# Tuning a minibinder against an actinomycete UPF0225 protein

Our target is the UPF0225 protein SAMN05421806_103366, from Actinomycetes.

Target sequence: MSRRPKRRAQQPAAQRTPAPPVTAASPCPCGRGNPYGECCGRLHSGAEKAAAPEELMRSRYAAFVVRDEPYLLRTWHPDTRPPGVDFSPGLRWTGLEIEATSEGTAFHGTGTVTFRARYIDAGVLGELHERSRFERVDGAWVYVDGDFLD

Starting binder: QLGEELIKEFKDYLEEAAEAGLFYNPQLIASKAYKLMKELLSKIKDEKEKEKVKKEFEKEFKKKRKEVNKARQ

The predicted pose of the binder on its target:
């Protein structure tokens, strides 16, 4: 039997969003202006790993846009990782702004990224302002959790 | 006392959201919790109390997320 809530299971995701397809040639959703395939797509494919928390944060944002559940799960800290990720059919991400980073160099085991992510959900504008924490696990950066900001 | 009432309101929302399956969509539930947190905190005038209550909101959100993730296993 499905592990999903009944309300969620009643709403077919594929019929809700005429989301523009993101291809290798599309501008990367992370907002750096590079083609997706040369930007976050490198990380989503597994060809490379994020070198720092900021790159990981941008790649995870892009993964929410392209709905790449496997990437999101494998870049989540094991202690906070959900069993799966659902995506809202009516949710469209409209921008990411990286405001600050701390630590997260090659010599650190932890780091943070402060950002604003903006979206439209069923025609209503919304925003998340968060400072996210990242850690190295087995040599790779993963997302842990975050604190809400004003 | 106000802070305790607001924390209860936030916790009640989290319980309802979990029952509705919103925690299966992590960015959406984080965004909705963030919006509610800002609305509730705006009712507190004292900055020290506001910061204390904000930390309780964050603690409760992380706690509920962990509970939901464990229950989904």
């Amino acid at each position: 039997m499905s592990r999903r809530p009944k309300r969620r299971a009643q709403q077919p995701a594929a019929q809700r969003t005429p989301a523009p397809p993101v291809t290798a040639a599309s501008p990367c959703p992370c907002g750096r202006g590079n083609p997706y395939g040369e930007c976050c797509g490198r990380l989503h494919s597994g060809a490379e790993k994020a070198a720092a928390p900021e790159e990981l944060m941008r790649s995870r944002y892009a993964a929410f846009v392209v709905r790449d559940e496997p990437y999101l799960l494998r870049t989540w800290h094991p202690d906070t990782r959900p069993p799966g990720v659902d995506f809202s059919p009516g949710l469209r991400w409209t921008g990411l702004e990286i405001e600050a980073t701390s630590e997260g160099t090659a010599f650190h085991g932890t780091g943070t990224v402060t950002f604003r992510a903006r979206y439209i959900d069923a025609g209503v504008l919304g925003e998340l302002h968060e400072r996210s924490r990242f850690e190295r696990v087995d040599g790779a950066w993963v997302y842990v959790d975050g604190d809400f900001l004003d | 006392q106000l802070g305790e009432e607001l924390i209860k309101e936030f916790k009640d929302y989290l319980e309802e959201a979990a029952e509705a399956g919103l925690f299966y969509n992590p960015q959406l539930i984080a965004s909705k919790a963030y919006k509610l947190m800002k609305e509730l905190l705006s009712k507190i005038k004292d900055e020290k109390e506001k910061e204390k209550v904000k930390k309780e909101f964050e603690k409760e959100f992380k706690k509920k997320r962990k509970e939901v993730n464990k229950a989904r296993q």

Every effect we discuss is judged from a predicted structure, so both are computed rather than measured.

## Helix 2 and the loop before it

We begin with S31A+M37G in the binder's second helix, where Ser31 rests on target Tyr119 and Met37 on target Phe148. The pair is predicted to boost binding and becomes the parent, the design we build on until another beats it. Ala31 keeps the tyrosine contact, while Gly37 has no steady partner and binder Lys54 loses its hydrogen bond to the Phe148 backbone. Alanine may suit a helix beside an aromatic ring, but we cannot separate the two mutations here.

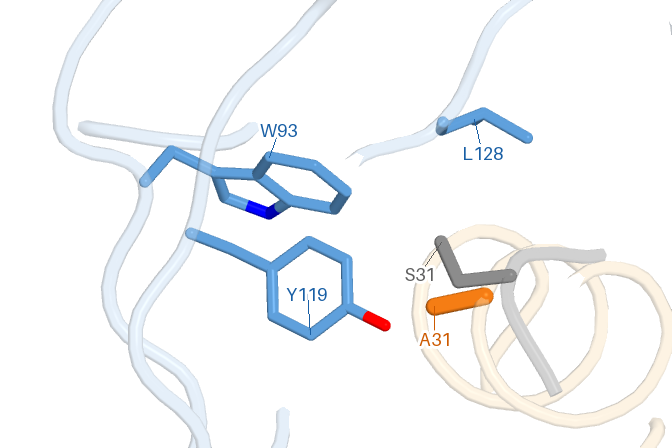
S31A beside target Trp93, Tyr119 and Leu128, with the old side chain gray, the new one orange and target residues blue. Dashes in these pictures mark polar contacts in a single prediction; the text counts only contacts that most of the models share.

N25V changes a loop asparagine lying against target Asp86. Predicted affinity is far lower, and the binder cannot be placed reliably. Perhaps a branched, nonpolar side chain fits poorly at the entrance to helix 2.

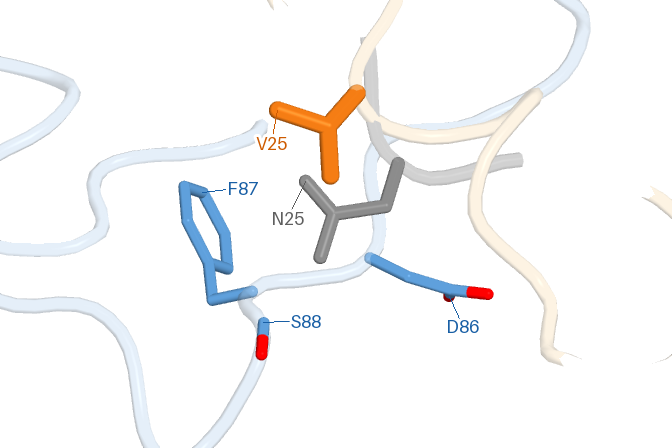
N25V near target Asp86, Phe87 and Ser88.

L28V shortens a helix 2 leucine that touches target Leu91. Predicted binding is essentially unchanged, so we keep the parent. Valine still reaches Leu91, which seems to be enough.

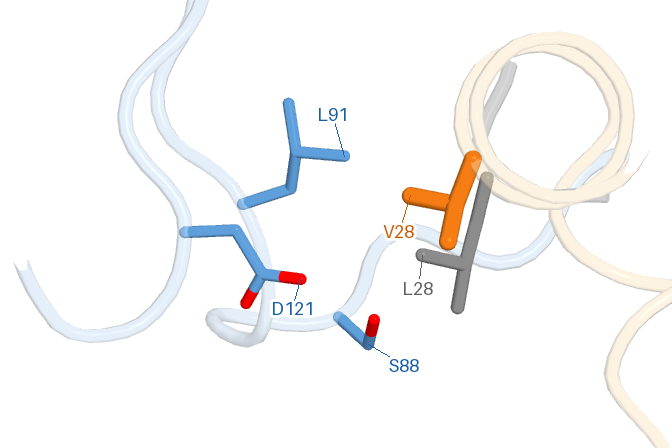
L28V with target Ser88, Leu91 and Asp121.

## Helix 3 and the polar contacts

R65N+Q73V alters helix 3 and the binder's tip, where Arg65 grazes target Asp145 and Gln73 grazes target Pro83. This variant is predicted to bind much more weakly. Asn65 only brushes target Thr80, and Val73 holds nothing steadily. Binder Tyr34 also lets go of target Leu149, and binder Asn69 of target Pro82, so the harm may be indirect and could stem from either mutation.

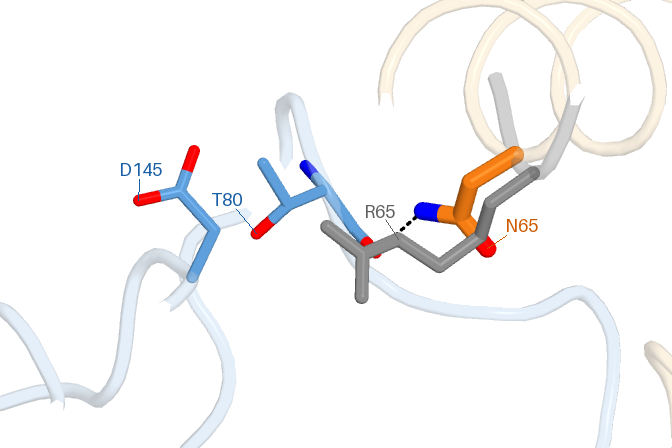
R65N with target Thr80 and Asp145.

With N25D, the asparagine against target Asp86 becomes an acid. Predicted affinity is higher, and this is our new parent. Asp25 keeps that contact and hydrogen-bonds to the backbone of target Ser88, while binder Lys54 gains a salt bridge to target Asp150. A short carboxylate is a good acceptor for backbone amides, which plausibly explains the gain.

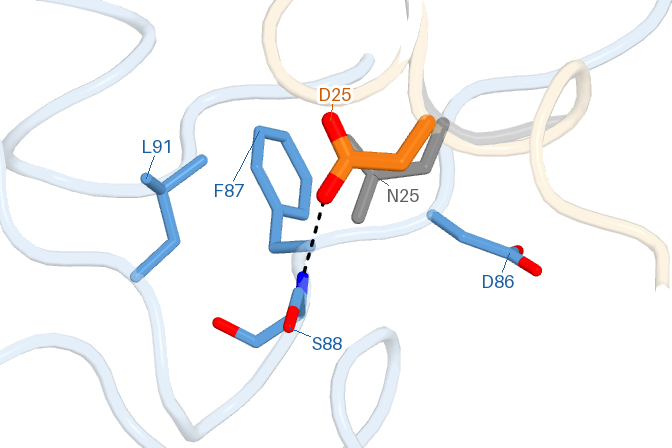
N25D among target Asp86, Phe87, Ser88 and Leu91.

What about K54R, at the helix 3 lysine now paired with target Asp150? It is predicted to diminish binding. Arginine lies against target Leu149 without forming the salt bridge, suggesting that equal charge does not ensure equal geometry.

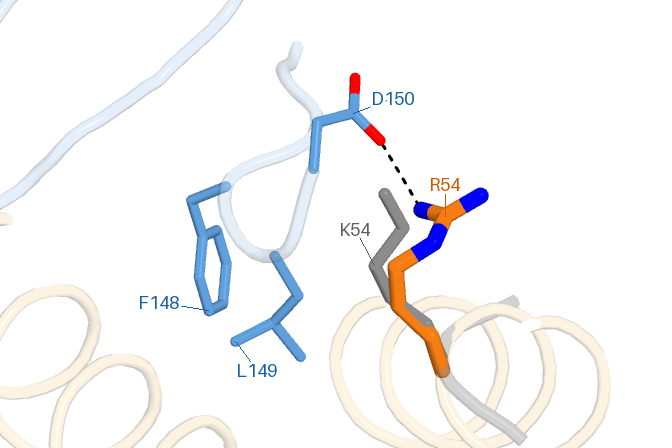
K54R beside target Phe148, Leu149 and Asp150.

K32F replaces a helix 2 lysine that forms a salt bridge with target Asp121. Predicted affinity falls sharply, and no dependable pose emerges. A bulky ring may be unwelcome at this polar spot, though we have no contacts to confirm it.

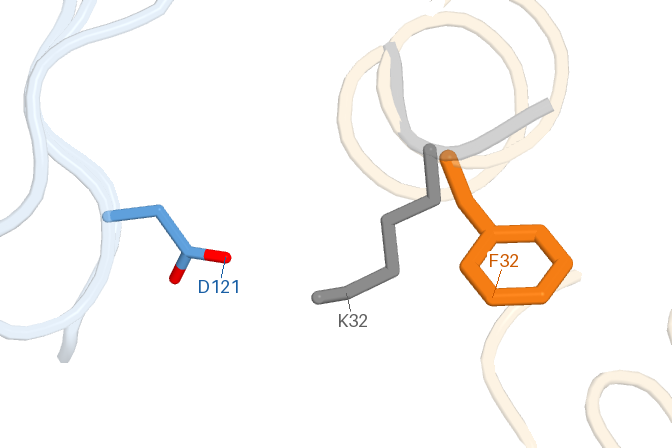
K32F, laid onto the parent's pose, near target Asp121.

## Around the target's Pro82 and Pro83

N69M changes a helix 3 asparagine that touches both prolines and hydrogen-bonds to the backbone of target Thr80. The variant is predicted to bind far more weakly. Methionine retains only Pro82, and the salt bridge to target Asp150 disappears. A compact polar residue probably fits this loop better.

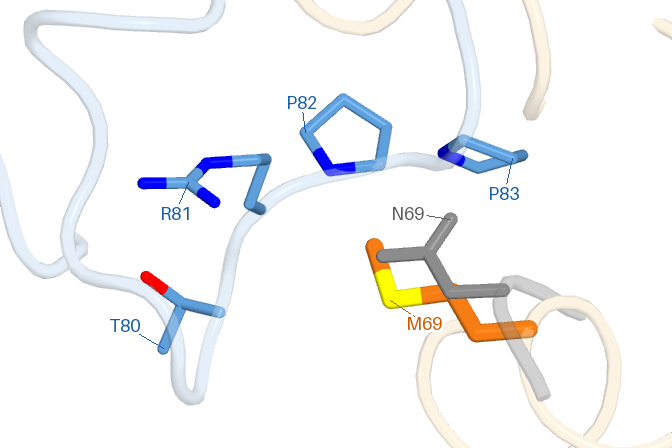
N69M along target Thr80, Arg81, Pro82 and Pro83.

One turn on, R72N replaces an arginine that lies on target Pro83 and hydrogen-bonds to the backbone of target Gly84. Predicted affinity is lower. The pose shifts, and asparagine keeps Pro83 but appears too short to make the bond.

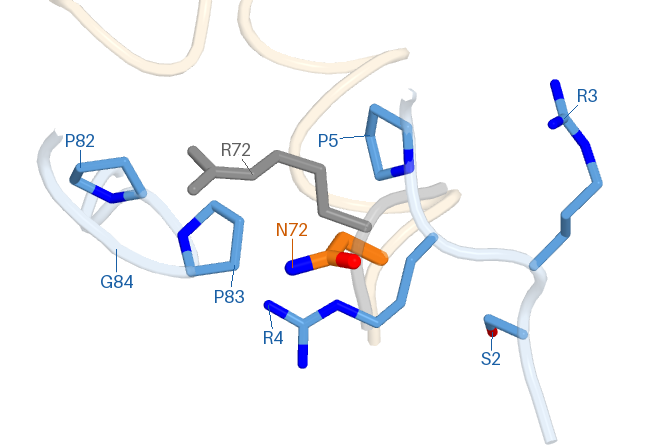
R72N with target Pro82, Pro83, Gly84 and Ser2 through Pro5.

L28R+N69Y changes both the leucine on target Leu91 and the asparagine at the prolines. Together they are predicted to diminish binding greatly, leaving the binder's placement uncertain. Either a charge at a hydrophobic contact or a large ring against the loop could be responsible.

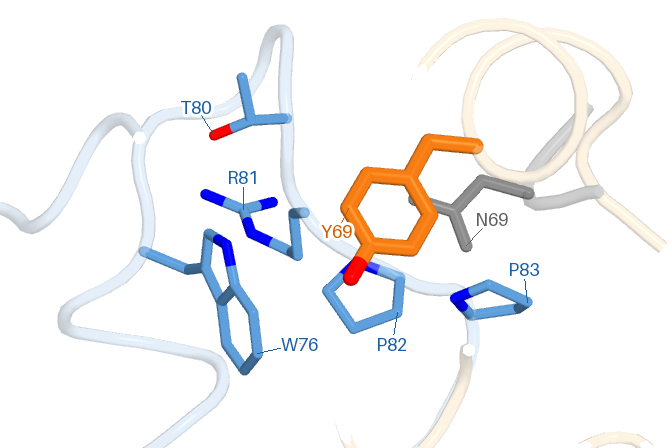
N69Y near target Trp76 and Thr80 through Pro83.

R72K puts lysine where arginine meets target Pro83 and Gly84. We get weaker predicted binding. The proline contact survives, but the Gly84 bond goes, as does the distant salt bridge to target Asp150. Positive charge alone apparently cannot replace arginine's guanidinium group.

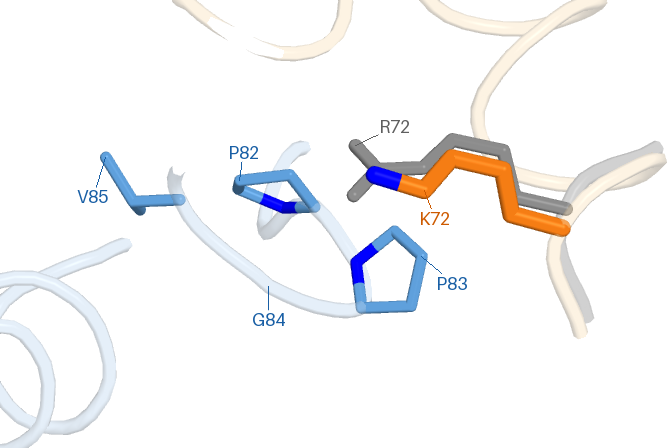
R72K beside target Pro82 through Val85.

## The target's Phe148 and Asp121

G37M restores methionine in helix 2, where glycine has no lasting contact. This variant is predicted to bind more tightly and becomes the parent. The pose shifts, Met37 meets target Phe148, and binder Lys54 regains its bond to that residue's backbone, while the links to target Asp150 and Thr80 are lost. Covering the ring likely helps, which suggests that S31A supplied our first gain.

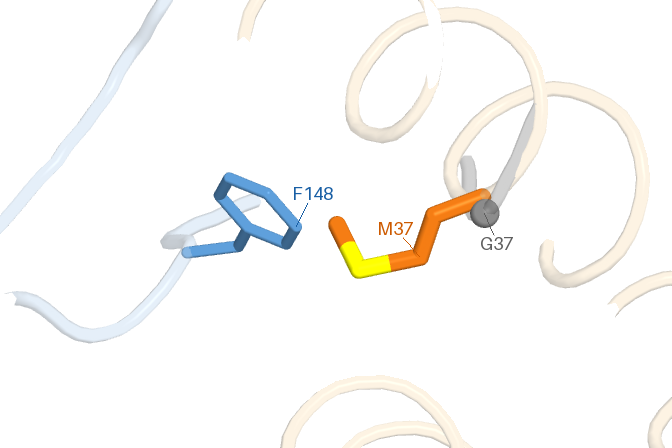
G37M next to target Phe148.

K32E reverses the charge of the lysine paired with target Asp121. Predicted affinity hardly moves, and the parent stays. In a shifted pose, glutamate touches target Pro5 and sits near the like-charged Asp121. So the salt bridge seems dispensable, and its loss is unlikely to explain the phenylalanine result.

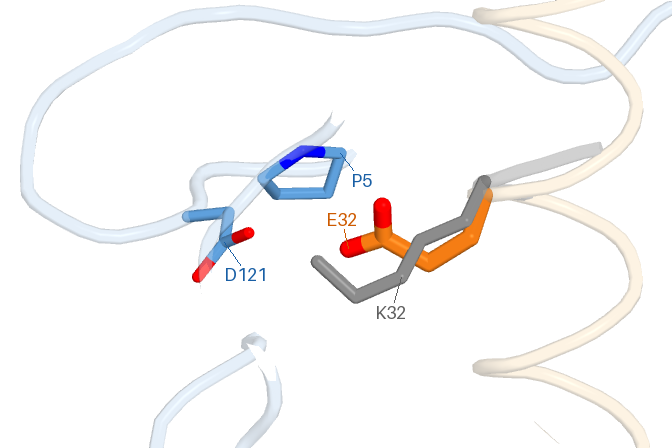
K32E with target Pro5 and Asp121.

## The target's loop from Pro83 to Ser88

R72M offers a long, nonpolar substitute for the arginine at target Pro83 and Gly84. It is predicted to diminish binding. Methionine touches target Pro5 and Pro83, but that packing seemingly cannot repay the missing hydrogen bond.

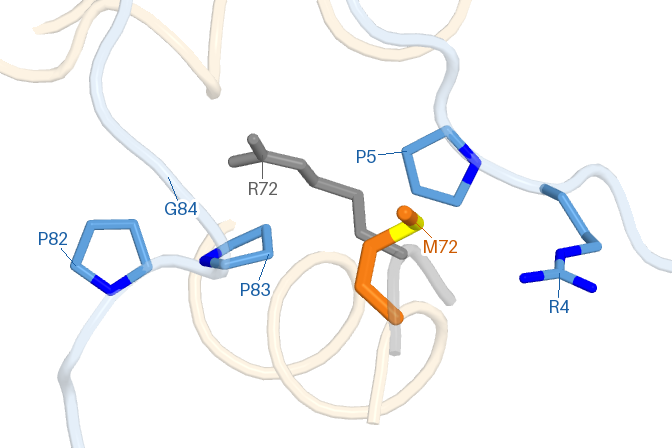
R72M with target Arg4, Pro5 and Pro82 through Gly84.

D25M replaces the aspartate that touches target Asp86 and bonds to target Ser88. Predicted affinity is much lower. The binder adopts a different pose, with Met25 against target Leu128, Glu130 and Phe148. Taken with valine, this suggests that a small polar residue here helps set the binder's orientation.

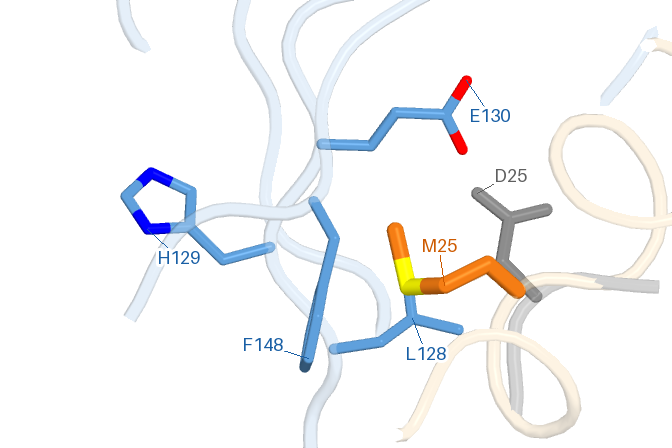
D25M, with the old binder laid onto the new pose, near target Leu128, His129, Glu130 and Phe148.

R72V brings a short, branched residue to the arginine's place at target Pro83 and Gly84. The variant is predicted to bind more weakly. Valine touches Pro83, but binder Asn69 loses both prolines. Again, the absent Gly84 bond is a likely cause.

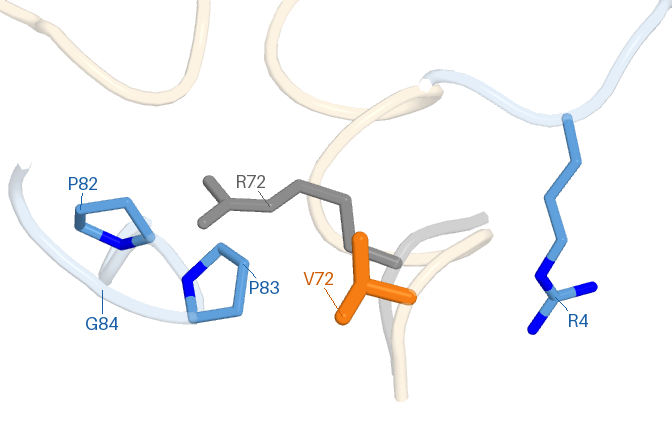
R72V near target Arg4 and Pro82 through Gly84.

## The target's strands and N-terminal segment

K35M changes a helix 2 lysine that only skims target Tyr119 and Val124. It is predicted to boost binding, and we carry it forward. Methionine settles against target Tyr119, Gly126 and Glu127, while binder Lys38 gains a salt bridge to Glu127 and binder Ala30 meets target Leu128. A flexible, uncharged chain probably lies more comfortably across these strands.

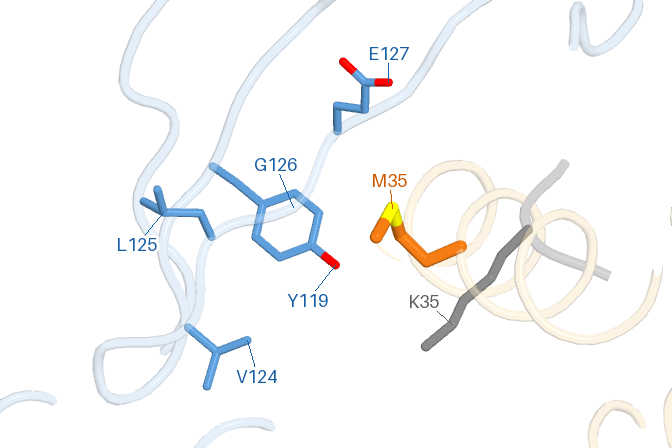
K35M with target Tyr119 and Val124 through Glu127.

L22P+R72A alters a loop leucine lying along target Ala9, Gln10 and Gln11, together with the arginine at target Pro83 and Gly84. Predicted affinity drops steeply. The pose shifts, Pro22 finds no stable partner, and Ala72 keeps only Pro83. Both losses may contribute, but we cannot apportion them.

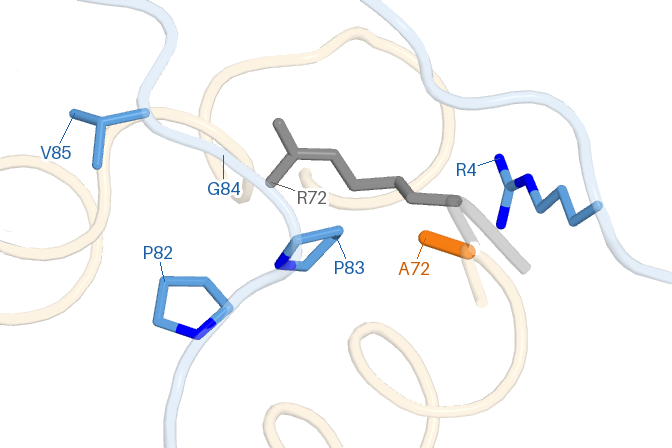
R72A near target Arg4 and Pro82 through Val85.

E58V replaces a helix 3 glutamate that touches target Phe148 and bonds to its backbone, while sitting against the like-charged target Asp147. Predicted binding is about the same, so the mutation is left behind. Valine touches both residues without the hydrogen bond, and binder Lys62 replaces binder Arg65 as the partner of target Asp145. Relief from repulsion may offset the lost bonding.

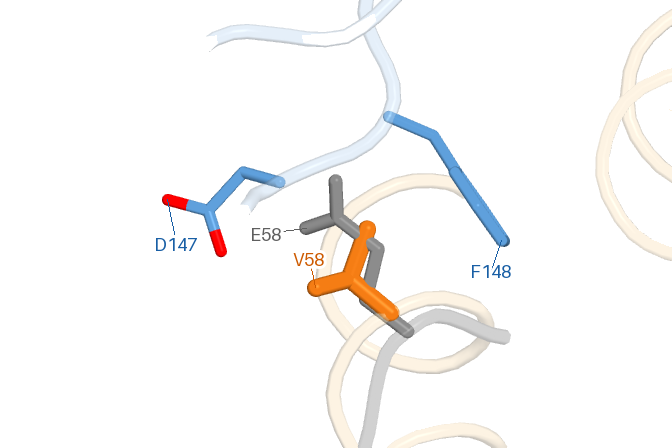
E58V beside target Asp147 and Phe148.

## The interface as a whole

Our best design carries N25D+S31A+K35M, with Met37 restored. Its interface is confidently modelled, and its predicted affinity is far higher than the starting binder's.

Final binder: QLGEELIKEFKDYLEEAAEAGLFYDPQLIAAKAYMLMKELLSKIKDEKEKEKVKKEFEKEFKKKRKEVNKARQ

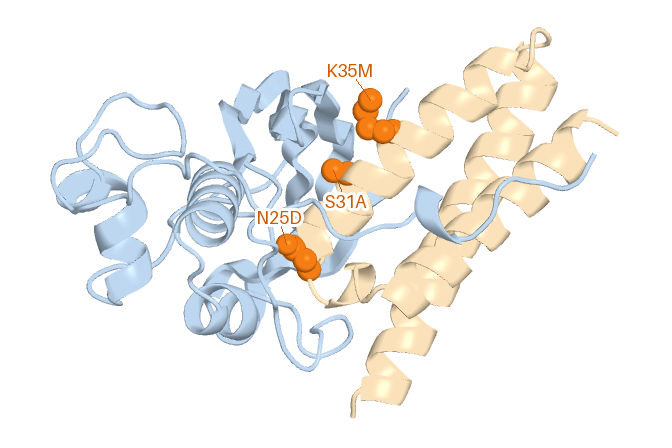
The final complex, with the target pale blue, the binder pale orange and the side chains changed by N25D+S31A+K35M as orange spheres.

So what does this target want? Along binder helix 2, the predictions favor nonpolar side chains against the target's aromatic rings: methionine at 35 on Tyr119, methionine at 37 on Phe148, and probably alanine at 31 by Trp93 and Tyr119. Binder Tyr34 and Phe61 also surround Phe148, though neither is tested here.

Along the target's Pro82 to Ser88 loop, they favor particular polar groups on the binder: aspartate at 25 and arginine at 72 to bond with the backbone, and asparagine at 69 against the prolines. Lysine is preferred to arginine at binder position 54, while valine at 28 or 58 and glutamate at 32 are tolerated without predicted gain.

The predictions argue against hydrophobic residues at binder positions 25 and 69, phenylalanine at 32, and replacing Arg72, even with lysine.